# Fitting an antibody to the sheet and helix of NapD

The antibody studied here covers a face of NapD, a chaperone from Alphaproteobacteria, where beta strands lie beside a helix. The surface mixes hydrophobic side chains with charged ones, and it offers exposed backbone for hydrogen bonding.

NapD sequence: MPDPERAAAEPLGVISSLVVQARPERLAEIVDAIQARSDAEIAAMDPVGKLVVVLETASDRGLADATDALAALPGVLSVALVYHHSEPRAEGQAGLSPDWRAPR

Starting antibody Fv: VH: EVQLLESGGGLVQPGGSLRLSCAASGFTFGAFLMMWVRQAPGKGLEWVSGIFPIDGTPVYADSVKGRFTISRDNSKNTLYLQMNSLRAEDTAVYYCAYPGLPESKSFGKRIWGQGTMVTVSS VL: DIQMTQSPSTLSASVGDRVTITCRASQSVTSLLAWYQQKPGKAPKLLIYKASTLQSGVPSRFSGSGSGTEFTLTISSLQPDDFATYYCQQWYSLWTFGQGTKVEIK

Backbone model:
Amino acid sequence: MPDPERAAAEPLGVISSLVVQARPERLAEIVDAIQARSDAEIAAMDPVGKLVVVLETASDRGLADATDALAALPGVLSVALVYHHSEPRAEGQAGLSPDWRAPR
Amino acid sequence: EVQLLESGGGLVQPGGSLRLSCAASGFTFGAFLMMWVRQAPGKGLEWVSGIFPIDGTPVYADSVKGRFTISRDNSKNTLYLQMNSLRAEDTAVYYCAYPGLPESKSFGKRIWGQGTMVTVSS
Amino acid sequence: DIQMTQSPSTLSASVGDRVTITCRASQSVTSLLAWYQQKPGKAPKLLIYKASTLQSGVPSRFSGSGSGTEFTLTISSLQPDDFATYYCQQWYSLWTFGQGTKVEIK
């Protein structure tokens, strides 16, 4: 049987955190849209529309595409990258390796 | 392997102070929300405080606002809880928690420390 | 604050029983709700993430359902290892936990 991953996807190489500001009345729809993505999770949010979204993407281009997609959601006022860390491609394991340590 | 180790608990009189520490290892400490959760003996879990990544915005449960201060030192991978003006109802095991993303392979599962006991008694 | 209310507070059951625990939120939390199991002297263990997603390594007899304000944890056939206290927890607005449901052997 294959492997620790289901093959096909590149190893994840970029971990980032975004602060998303959104209209409070649109939060439920924005949450649903974020949760539909395989590369995103909501780490925290408050009732006035601040969300912390963690992305795990294969590349900086993937990060940019995801950021643009989030910014285009109705009710999103801004998306700001607040943490970024990249790993070399072909890191070897799915997700982060044991030598993944400090923010960059 | 992700580990969280709390320390600094003990016996203290009402009105006293303690500082709890949580030493973290095995992950990128500064990238993530960290929090304190407590459990009084025989009682349920109560969220106490959290600290957001990057801007370090602290948030507090109403029961501790003005008395407790959460902070982090990313260079030492250590989370702190300064507890002042302690009361009997603050008696609990205090857990450091990394609430993580359970489905994320990169961050592992939500991780809790072993807890440290704080007893506030005359 | 979003208040989380669990019912029942205590439940007596026998091995093999179907167990249902309910959690109600004071306002919608969408699907941002988790279920935890805790045994005495141990830290909580995540069972269900985002209302219905079974955490890796958790037996398939556990399931979760619901959205908005009402959520259910179900154990389809109770096993001896399942006697514990169960908590729901939301993260739509900060964090709050339900008061817990203790599942005891009958």
């Amino acid at each position: 049987m294959p492997d620790p991953e289901r093959a096909a996807a590149e190893p994840l190489g970029v971990i980032s955190s975004l602060v998303v500001q959104a209209r409070p009345e649109r939060l439920a729809e924005i949450v649903d849209a974020i949760q539909a993505r395989s590369d995103a999770e909501i780490a925290a949010m408050d009732p006035v529309g601040k969300l912390v979204v963690v992305l795990e993407t294969a590349s900086d281009r993937g990060l940019a595409d995801a950021t643009d997609a989030l910014a285009a959601l109705p009710g999103v006022l801004s998306v700001a990258l607040v943490y970024h860390h990249s790993e070399p491609r072909a890191e070897g394991q799915a997700g982060l390796s044991p030598d993944w340590r400090a923010p960059r | 392997e992700v580990q969280l180790l709390e320390s600094g608990g003990g016996l203290v009189q009402p009105g006293g102070s303690l500082r709890l520490s949580c030493a973290a290892s095995g992950f990128t400490f500064g990238a993530f929300l960290m929090m304190w959760v407590r459990q009084a003996p025989g009682k349920g879990l109560e969220w106490v405080s959290g600290i957001f990544p990057i801007d370090g915005t602290p948030v507090y449960a109403d029961s501790v606002k003005g008395r407790f201060t959460i902070s982090r030192d990313n260079s030492k991978n250590t989370l702190y809880l300064q507890m002042n003006s302690l009361r009997a109802e603050d008696t609990a095991v205090y857990y450091c928690a990394y609430p993580g993303l359970p489905e994320s392979k990169s961050f592992g599962k939500r991780i809790w420390g072993q807890g440290t006991m704080v007893t506030v008694s005359s | 604050d979003i208040q989380m209310t669990q019912s029942p507070s205590t439940l007596s059951a026998s091995v093999g029983d179907r167990v249902t625990i309910t959690c109600r939120a004071s306002q919608s939390v969408t699907s941002l709700l988790a279920w935890y199991q805790q045994k005495p002297g141990k830290a909580p263990k995540l069972l269900i993430y985002k209302a219905s997603t079974l955490q890796s390594g958790v037996p398939s007899r556990f399931s979760g359902s619901g959205s908005g304000t009402e959520f259910t944890l179900t154990i389809s056939s109770l096993q001896p290892d399942d006697f514990a206290t169960y908590y729901c927890q939301q993260w739509y607005s900060l964090w709050t936990f339900g008061q817990g449901t203790k599942v005891e052997i009958k």

Every structure and outcome here is a computed prediction, with no experiment behind it. Numbering runs sequentially along each chain, and residues without a heavy-chain or light-chain label belong to NapD. Each design is built on, and compared with, the current lead, which is initially the starting antibody.

## The acidic patches and the light-chain loops

Problem: Heavy-chain Phe52 packs against Val52, and light-chain Lys50 forms a salt bridge with Glu41. Is heavy-chain Phe52Leu with light-chain Lys50Arg likely to gain or lose affinity?

Solution: It is likely to lose affinity. The arginine keeps the bridge and reaches Gln35, but the leucine only grazes Val52 and the antibody shifts. Losing the broad aromatic ring may be the cost.

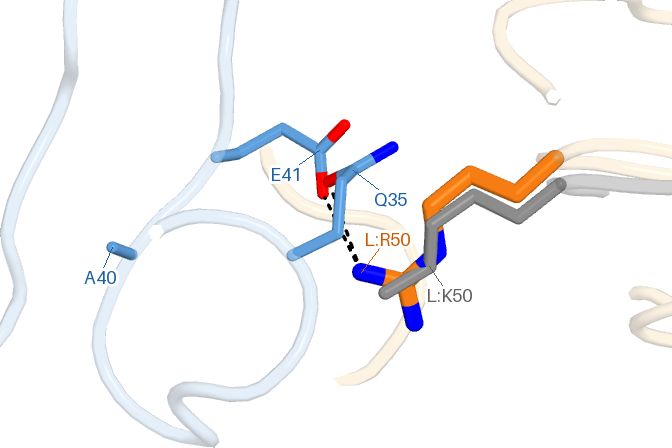
Light-chain Lys50Arg beside Gln35 and Glu41, with the old side chain gray, the new one orange and target residues blue. Only one of the repeated predictions is pictured each time, with dashes for its possible hydrogen bonds; a bond that most other predictions lack is treated as absent in the text.

Problem: Heavy-chain Phe107 rests on Ile15 and Val54, heavy-chain Gly108 has no lasting contact, and light-chain Ser31 hydrogen-bonds to Gln35. Are heavy-chain Phe107Arg and Gly108Val, plus light-chain Ser31Thr, a good idea or a bad one?

Solution: A good idea: predicted affinity rises, and this becomes the current lead. The arginine bridges to Glu56, the threonine keeps the hydrogen bond, and the valine stays clear of NapD. Heavy-chain Glu103 also stops crowding Glu41, so better charge matching is a plausible reason.

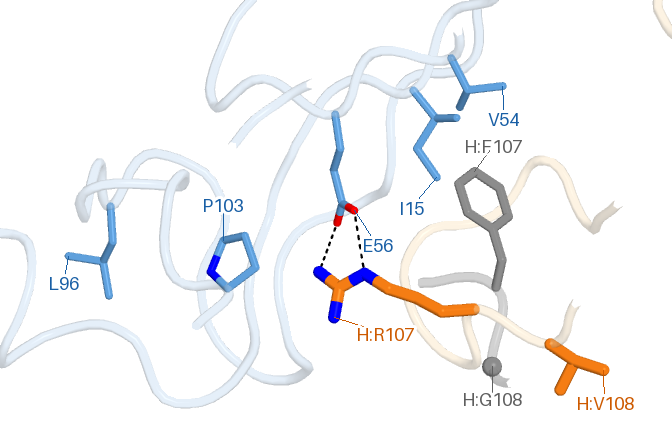
Heavy-chain Phe107Arg and Gly108Val, with Ile15, Val54 and Glu56.

Problem: Light-chain Leu32 packs against Gln35 and Ile42, while light-chain Ser93 brushes Met45 and Pro47. How does light-chain Leu32Asn with Ser93Pro compare with the current lead?

Solution: It probably underperforms by a wide margin. The proline settles against Met45, Asp46 and Pro47, but the asparagine hardly meets its neighbours, and light-chain Thr31 loses its bond to Gln35. A polar amide may be a poor cover for Ile42.

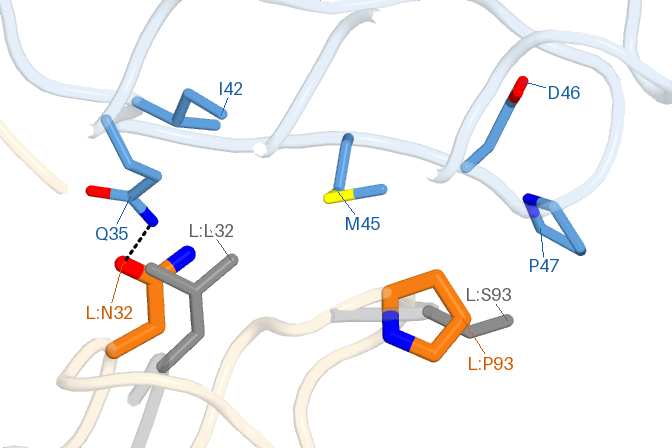
Light-chain Leu32Asn and Ser93Pro, with Gln35, Ile42, Met45 and Pro47.

Problem: Heavy-chain Arg107 pairs with Glu56. Light-chain Leu94 makes a backbone-to-backbone hydrogen bond with Met45 and packs on Asp46 and Pro47. Tighter or looser binding after heavy-chain Arg107Phe and light-chain Leu94Gly?

Solution: Much looser, by prediction. In a shifted pose, the phenylalanine lies on Ile15 and His85, and the glycine scarcely touches Met45. The salt bridge and backbone bond both disappear, and either loss could matter.

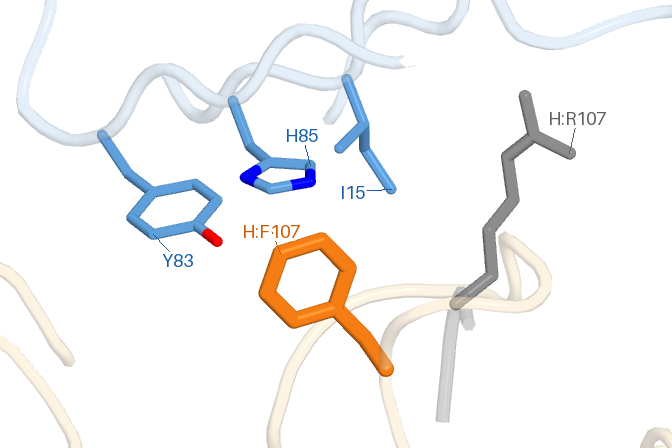
Heavy-chain Arg107Phe near Ile15 and His85, with the old antibody laid onto the new pose.

Problem: Heavy-chain Ile54 contacts Val82, light-chain Tyr92 covers Val31 and Met45, and light-chain Ser93 skims Met45 and Pro47. What would you expect from heavy-chain Ile54Ser with light-chain Tyr92Trp and Ser93Tyr?

Solution: Expect much weaker binding. The serine meets Val19, the tryptophan retains Val31 and Met45, and the new tyrosine reaches Asp46 and Pro47. Light-chain Leu32 comes off Ile42, perhaps because two bulky neighbouring rings disturb the fit.

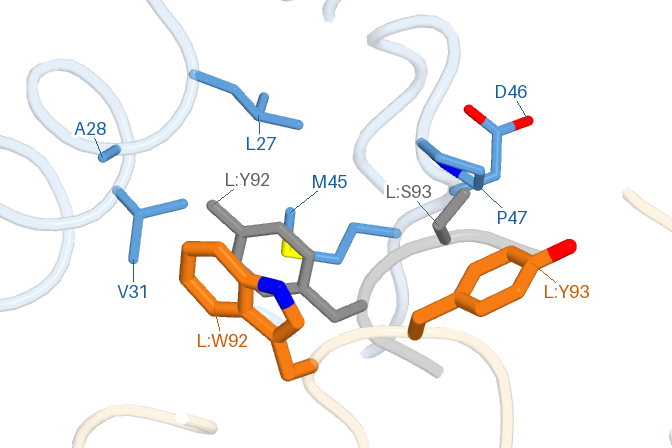
Light-chain Tyr92Trp and Ser93Tyr, with Val31, Met45, Asp46 and Pro47.

## The sheet face and the helix beside it

Problem: Heavy-chain Phe32 packs against Tyr83, and heavy-chain Glu103 only grazes Ile15. Is heavy-chain Phe32Leu with Glu103Arg likely to gain or lose affinity?

Solution: It is likely to gain affinity, and it takes over as the current lead. The leucine sits lightly over the sheet, and the arginine lies against Ile15 and Glu56. Heavy-chain Ala31 gains a backbone hydrogen bond to Ser17, and heavy-chain Pro102 meets Glu56. Closer seating and removal of a negative charge near Glu56 may both help.

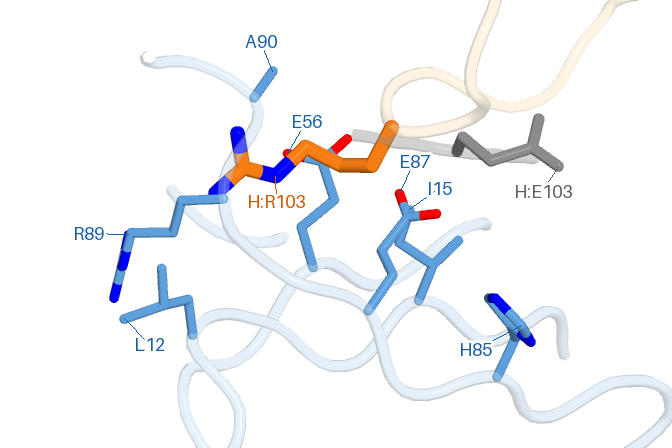
Heavy-chain Glu103Arg, with Ile15, Glu56, His85 and Glu87.

Problem: Heavy-chain Asp55 forms a salt bridge with NapD's Lys50, and light-chain Tyr92 covers Val31 and Met45. Heavy-chain Asp55Lys plus light-chain Tyr92Arg: good idea or bad?

Solution: Bad; predicted binding drops sharply. The new lysine finds no stable partner, and the arginine keeps only Met45. The antibody moves, and heavy-chain Lys109 loses its bridge to Glu41. Positive charge seems ill suited to both a lysine neighbour and a hydrophobic patch.

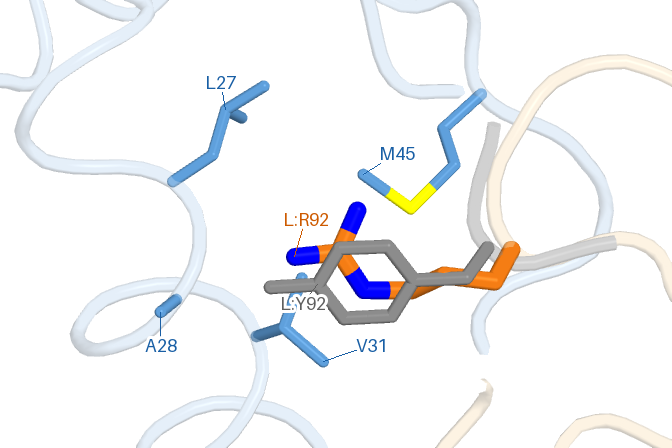
Light-chain Tyr92Arg, with Leu27, Ala28, Val31 and Met45.

Problem: Heavy-chain Leu32 lightly touches Ser17, Ala43, Val52 and Val54, and light-chain Tyr92 lies on Val31 and Met45. How does heavy-chain Leu32Thr with light-chain Tyr92Leu measure up?

Solution: It probably falls far short of the current lead. The new leucine keeps both partners, but the threonine only brushes Val52. The heavy chain also loses packing at Val19 and Ile15 and the Lys109 bridge to Glu41. Smaller side chains may fill the interface less well.

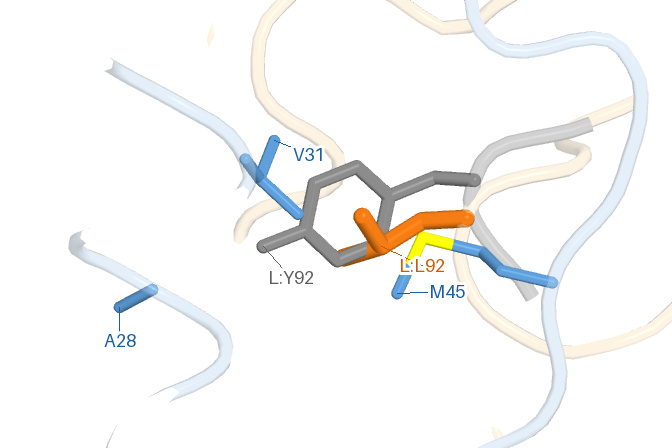
Light-chain Tyr92Leu, with Ala28, Val31 and Met45.

Problem: Heavy-chain Leu101 packs on Val54 and Tyr83, while light-chain Tyr49 just touches Glu41. Tighter or looser after heavy-chain Leu101Val and light-chain Tyr49Phe?

Solution: Looser, in the model. The phenylalanine still skims Glu41, but the valine holds only Val54. As the pose shifts, heavy-chain Thr28 and Ala31 also leave Tyr83, and the bond to Ser17 breaks. Valine may be too short to span this patch.

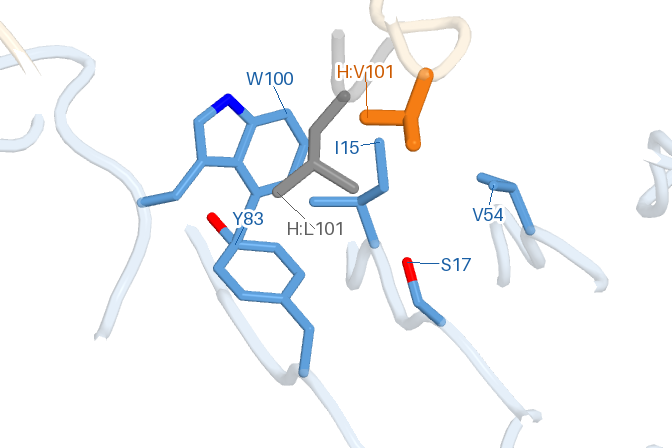
Heavy-chain Leu101Val, with Ser17, Val54 and Tyr83.

Problem: Heavy-chain Ser104 makes no consistent contact, and light-chain Thr30 hydrogen-bonds to Gln35. What would you expect from heavy-chain Ser104Gly with light-chain Thr30Ala?

Solution: Expect stronger binding, probably; this design is now the current lead. The glycine grazes Glu87, and the alanine grazes Val31 and Gln35. The antibody resettles, giving up packing at Val19 and Ile15 but restoring the heavy-chain Arg107 bridge to Glu56, which had lapsed. The smaller residues may permit that adjustment.

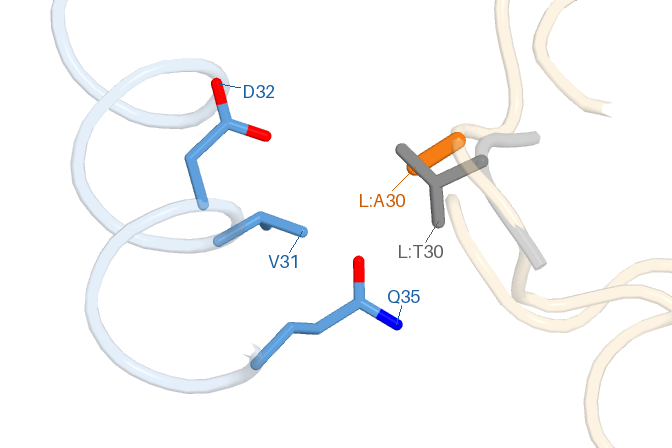
Light-chain Thr30Ala, with Val31, Asp32 and Gln35.

## The third heavy-chain loop and the Glu41 strand

Problem: Heavy-chain Leu101 spans Val54 and Tyr83, and light-chain Lys50 pairs with Glu41. Would heavy-chain Leu101Ile with light-chain Lys50Val gain or lose affinity?

Solution: Likely neither; affinity probably holds, and the current lead stays. The isoleucine packs on Ile15 and Tyr83, while the valine loses touch with NapD. The missing bridge may be affordable because heavy-chain Lys109 also serves Glu41.

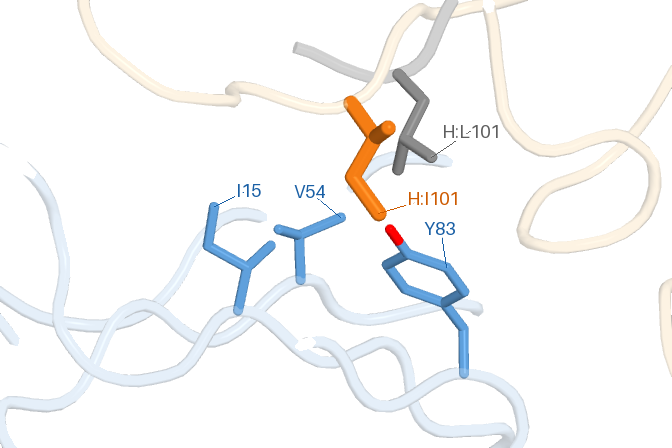
Heavy-chain Leu101Ile, with Ile15, Val54 and Tyr83.

Problem: Heavy-chain Pro102 sits against Ile15, Val54 and Glu56. Light-chain Leu94 bonds to the Met45 backbone and covers Asp46 and Pro47. Is heavy-chain Pro102Gly with light-chain Leu94Gly a good idea?

Solution: No, predicted binding falls steeply. Both glycines make only glancing contact, and the pose changes. Heavy-chain Arg103 gains a bridge to Glu56, but heavy-chain Lys109 loses Glu41. Glycine removes packing surface and probably leaves both loops floppier.

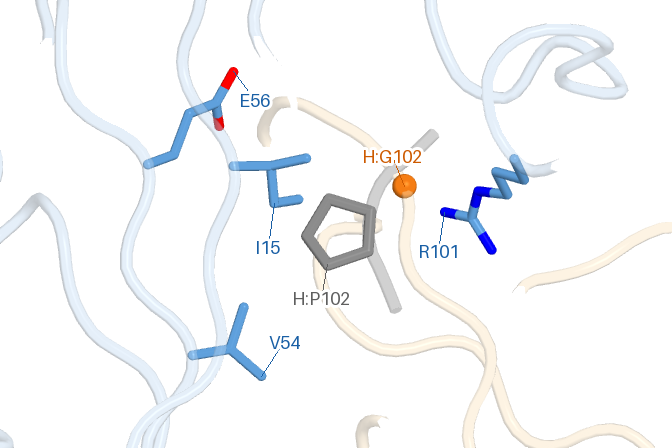
Heavy-chain Pro102Gly, with Ile15, Val54 and Glu56.

Problem: Light-chain Leu32 packs on Ile42, and light-chain Tyr49 now both packs against and hydrogen-bonds to Glu41. How does light-chain Leu32Val with Tyr49Leu compare with the current lead?

Solution: It probably performs far worse. The valine only skims Val31 and Gln35, the new leucine has no lasting contact, and light-chain Lys50 parts from Glu41 as the antibody shifts. The shorter side chains apparently cannot reach this strand.

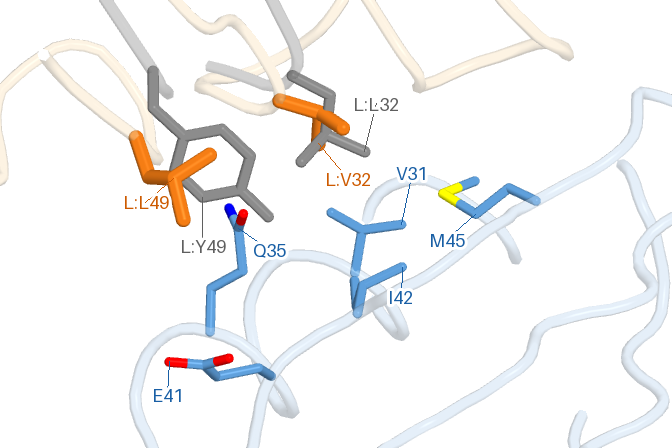
Light-chain Leu32Val and Tyr49Leu, with Gln35, Glu41 and Ile42.

Problem: Heavy-chain Pro99 barely meets Ala43, and light-chain Ser93 brushes Met45 and Pro47. Tighter or looser after heavy-chain Pro99Gly and light-chain Ser93Ala?

Solution: Neither, the prediction says, so the current lead stands. The glycine makes no regular contact, and the alanine rests on Pro47. Both original side chains seem to contribute little directly.

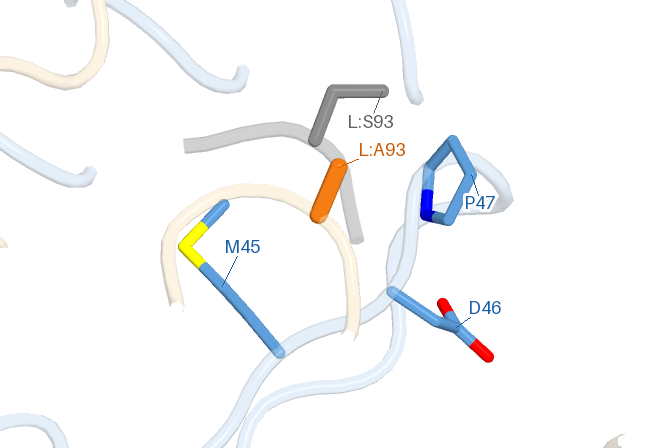
Light-chain Ser93Ala, with Met45, Asp46 and Pro47.

## Around Tyr83 and NapD's Lys50

Problem: Heavy-chain Ile54 contacts Val82, while heavy-chain Arg103 has no settled partner in the current lead. What would you expect from heavy-chain Ile54Ala with Arg103Asp?

Solution: Expect roughly unchanged binding, and the same current lead. The pose shifts, but the alanine still reaches Val82 and the aspartate hydrogen-bonds to Tyr83. This suggests that positive charge at heavy-chain position 103 is not essential.

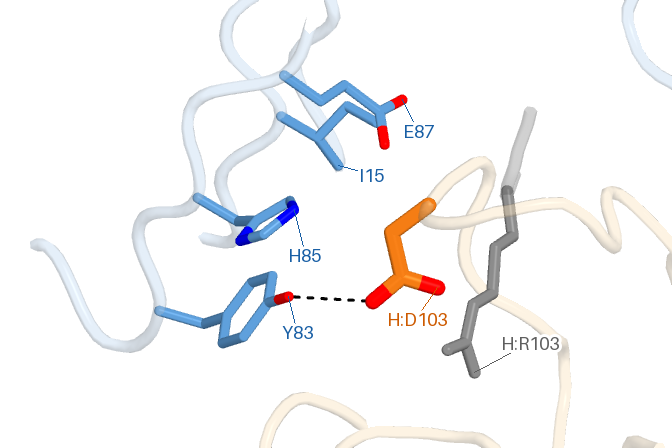
Heavy-chain Arg103Asp, with Ile15, Tyr83, His85 and Glu87.

Problem: Heavy-chain Leu32 now packs on Val54, and heavy-chain Arg107 bridges to Glu56. Is heavy-chain Leu32Phe with Arg107Tyr likely to gain or lose affinity?

Solution: It is likely to lose a great deal. The phenylalanine returns to Tyr83, and the tyrosine only brushes Ile15 and Trp100. The antibody moves, losing its bond to Ser17 and the heavy-chain bridges to Glu56 and Glu41. These losses mirror earlier gains, though the two mutations cannot be separated.

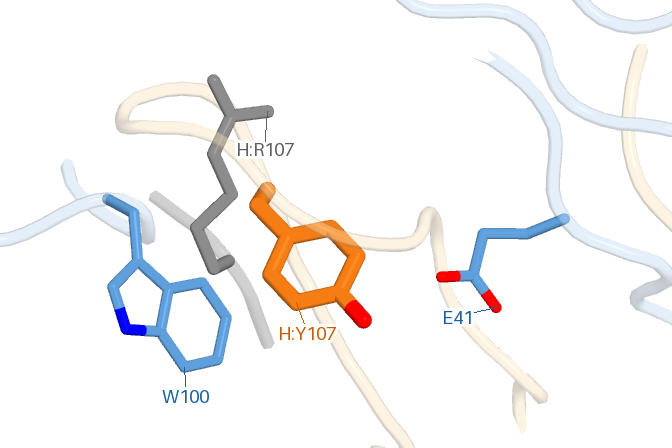
Heavy-chain Arg107Tyr, with Glu41 and Trp100, and the old antibody laid onto the new pose.

Problem: Heavy-chain Asp55 pairs with NapD's Lys50, and heavy-chain Leu101 covers Val54 and Tyr83. Heavy-chain Asp55Trp plus Leu101Phe: good idea or bad?

Solution: Bad; modelled binding drops heavily. The tryptophan lies on NapD's Lys50 and Val52 without a salt bridge, and the phenylalanine finds no stable contact. Heavy-chain Phe52 and Pro53 also lose packing as the pose moves. The larger rings may not fit.

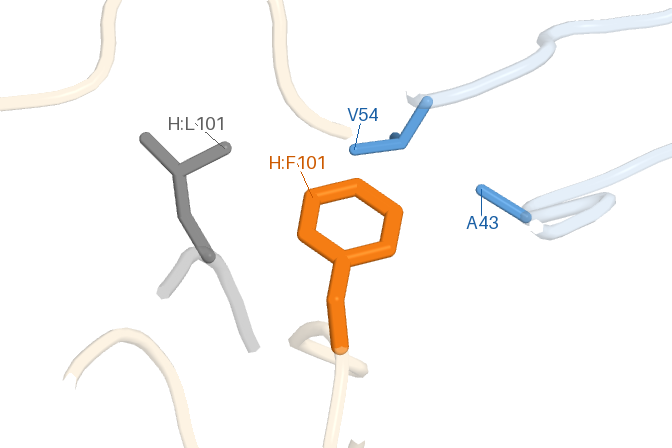
Heavy-chain Leu101Phe, with Ala43 and Val54, and the old antibody laid onto the new pose.

Problem: Heavy-chain Thr57 hydrogen-bonds to NapD's Lys50, and light-chain Lys50 bridges to Glu41. How does heavy-chain Thr57Arg with light-chain Lys50His compare with the current lead?

Solution: It probably underperforms badly. The arginine bridges to Asp46 but sits close to NapD's positive Lys50, while the histidine hardly touches Glu41. In the shifted pose, the heavy chain's third loop loses contacts with Tyr83, Ile15 and Glu41. Charge repulsion may outweigh the new bridge.

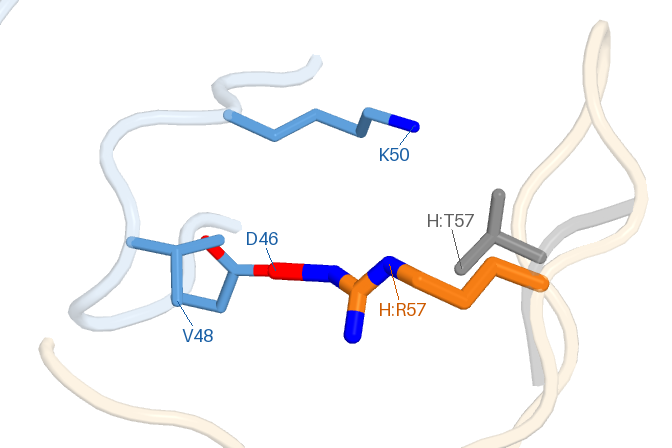
Heavy-chain Thr57Arg, with Asp46, Val48 and NapD's Lys50.

## What NapD wants from a binder

The best design carries heavy-chain Phe32Leu, Glu103Arg, Ser104Gly, Phe107Arg and Gly108Val, with light-chain Thr30Ala and Ser31Thr. It is predicted to bind far better than the starting antibody, through a confidently modelled interface.

Final antibody Fv: VH: EVQLLESGGGLVQPGGSLRLSCAASGFTFGALLMMWVRQAPGKGLEWVSGIFPIDGTPVYADSVKGRFTISRDNSKNTLYLQMNSLRAEDTAVYYCAYPGLPRGKSRVKRIWGQGTMVTVSS VL: DIQMTQSPSTLSASVGDRVTITCRASQSVATLLAWYQQKPGKAPKLLIYKASTLQSGVPSRFSGSGSGTEFTLTISSLQPDDFATYYCQQWYSLWTFGQGTKVEIK

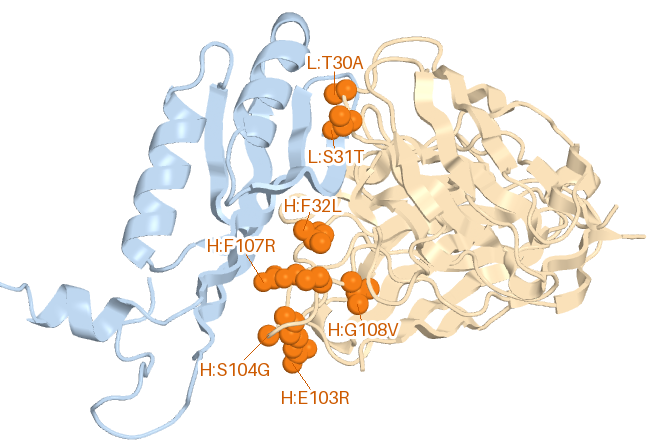
The final complex, with NapD pale blue, the antibody pale orange and the side chains that differ from the start as orange spheres.

Because the mutations come in groups, lessons about single positions remain inferences. The predictions favor medium-sized hydrophobic residues over the sheet around Ile15, Val54 and Tyr83: leucine at heavy-chain 32, leucine or isoleucine at heavy-chain 101, and proline at heavy-chain 102. They also favor keeping heavy-chain Phe52 over Val52.

Charges should complement the target. Heavy-chain Arg107 serves Glu56, heavy-chain Lys109 and light-chain Tyr49 serve Glu41, and heavy-chain Asp55 and Thr57 meet NapD's Lys50. On the helix side, the favored arrangement keeps light-chain Leu32 on Ile42 and light-chain Tyr92 across Val31 and Met45, with light-chain Trp91 and Leu94 bonding to the backbone of Ile42 and Met45.

There appears to be some freedom at heavy-chain 54, 99 and 103, and light-chain 93 tolerates alanine. The predictions argue against positive charge near NapD's Lys50, aromatic rings at heavy-chain 101 or 107, and glycine in place of well-packed loop residues.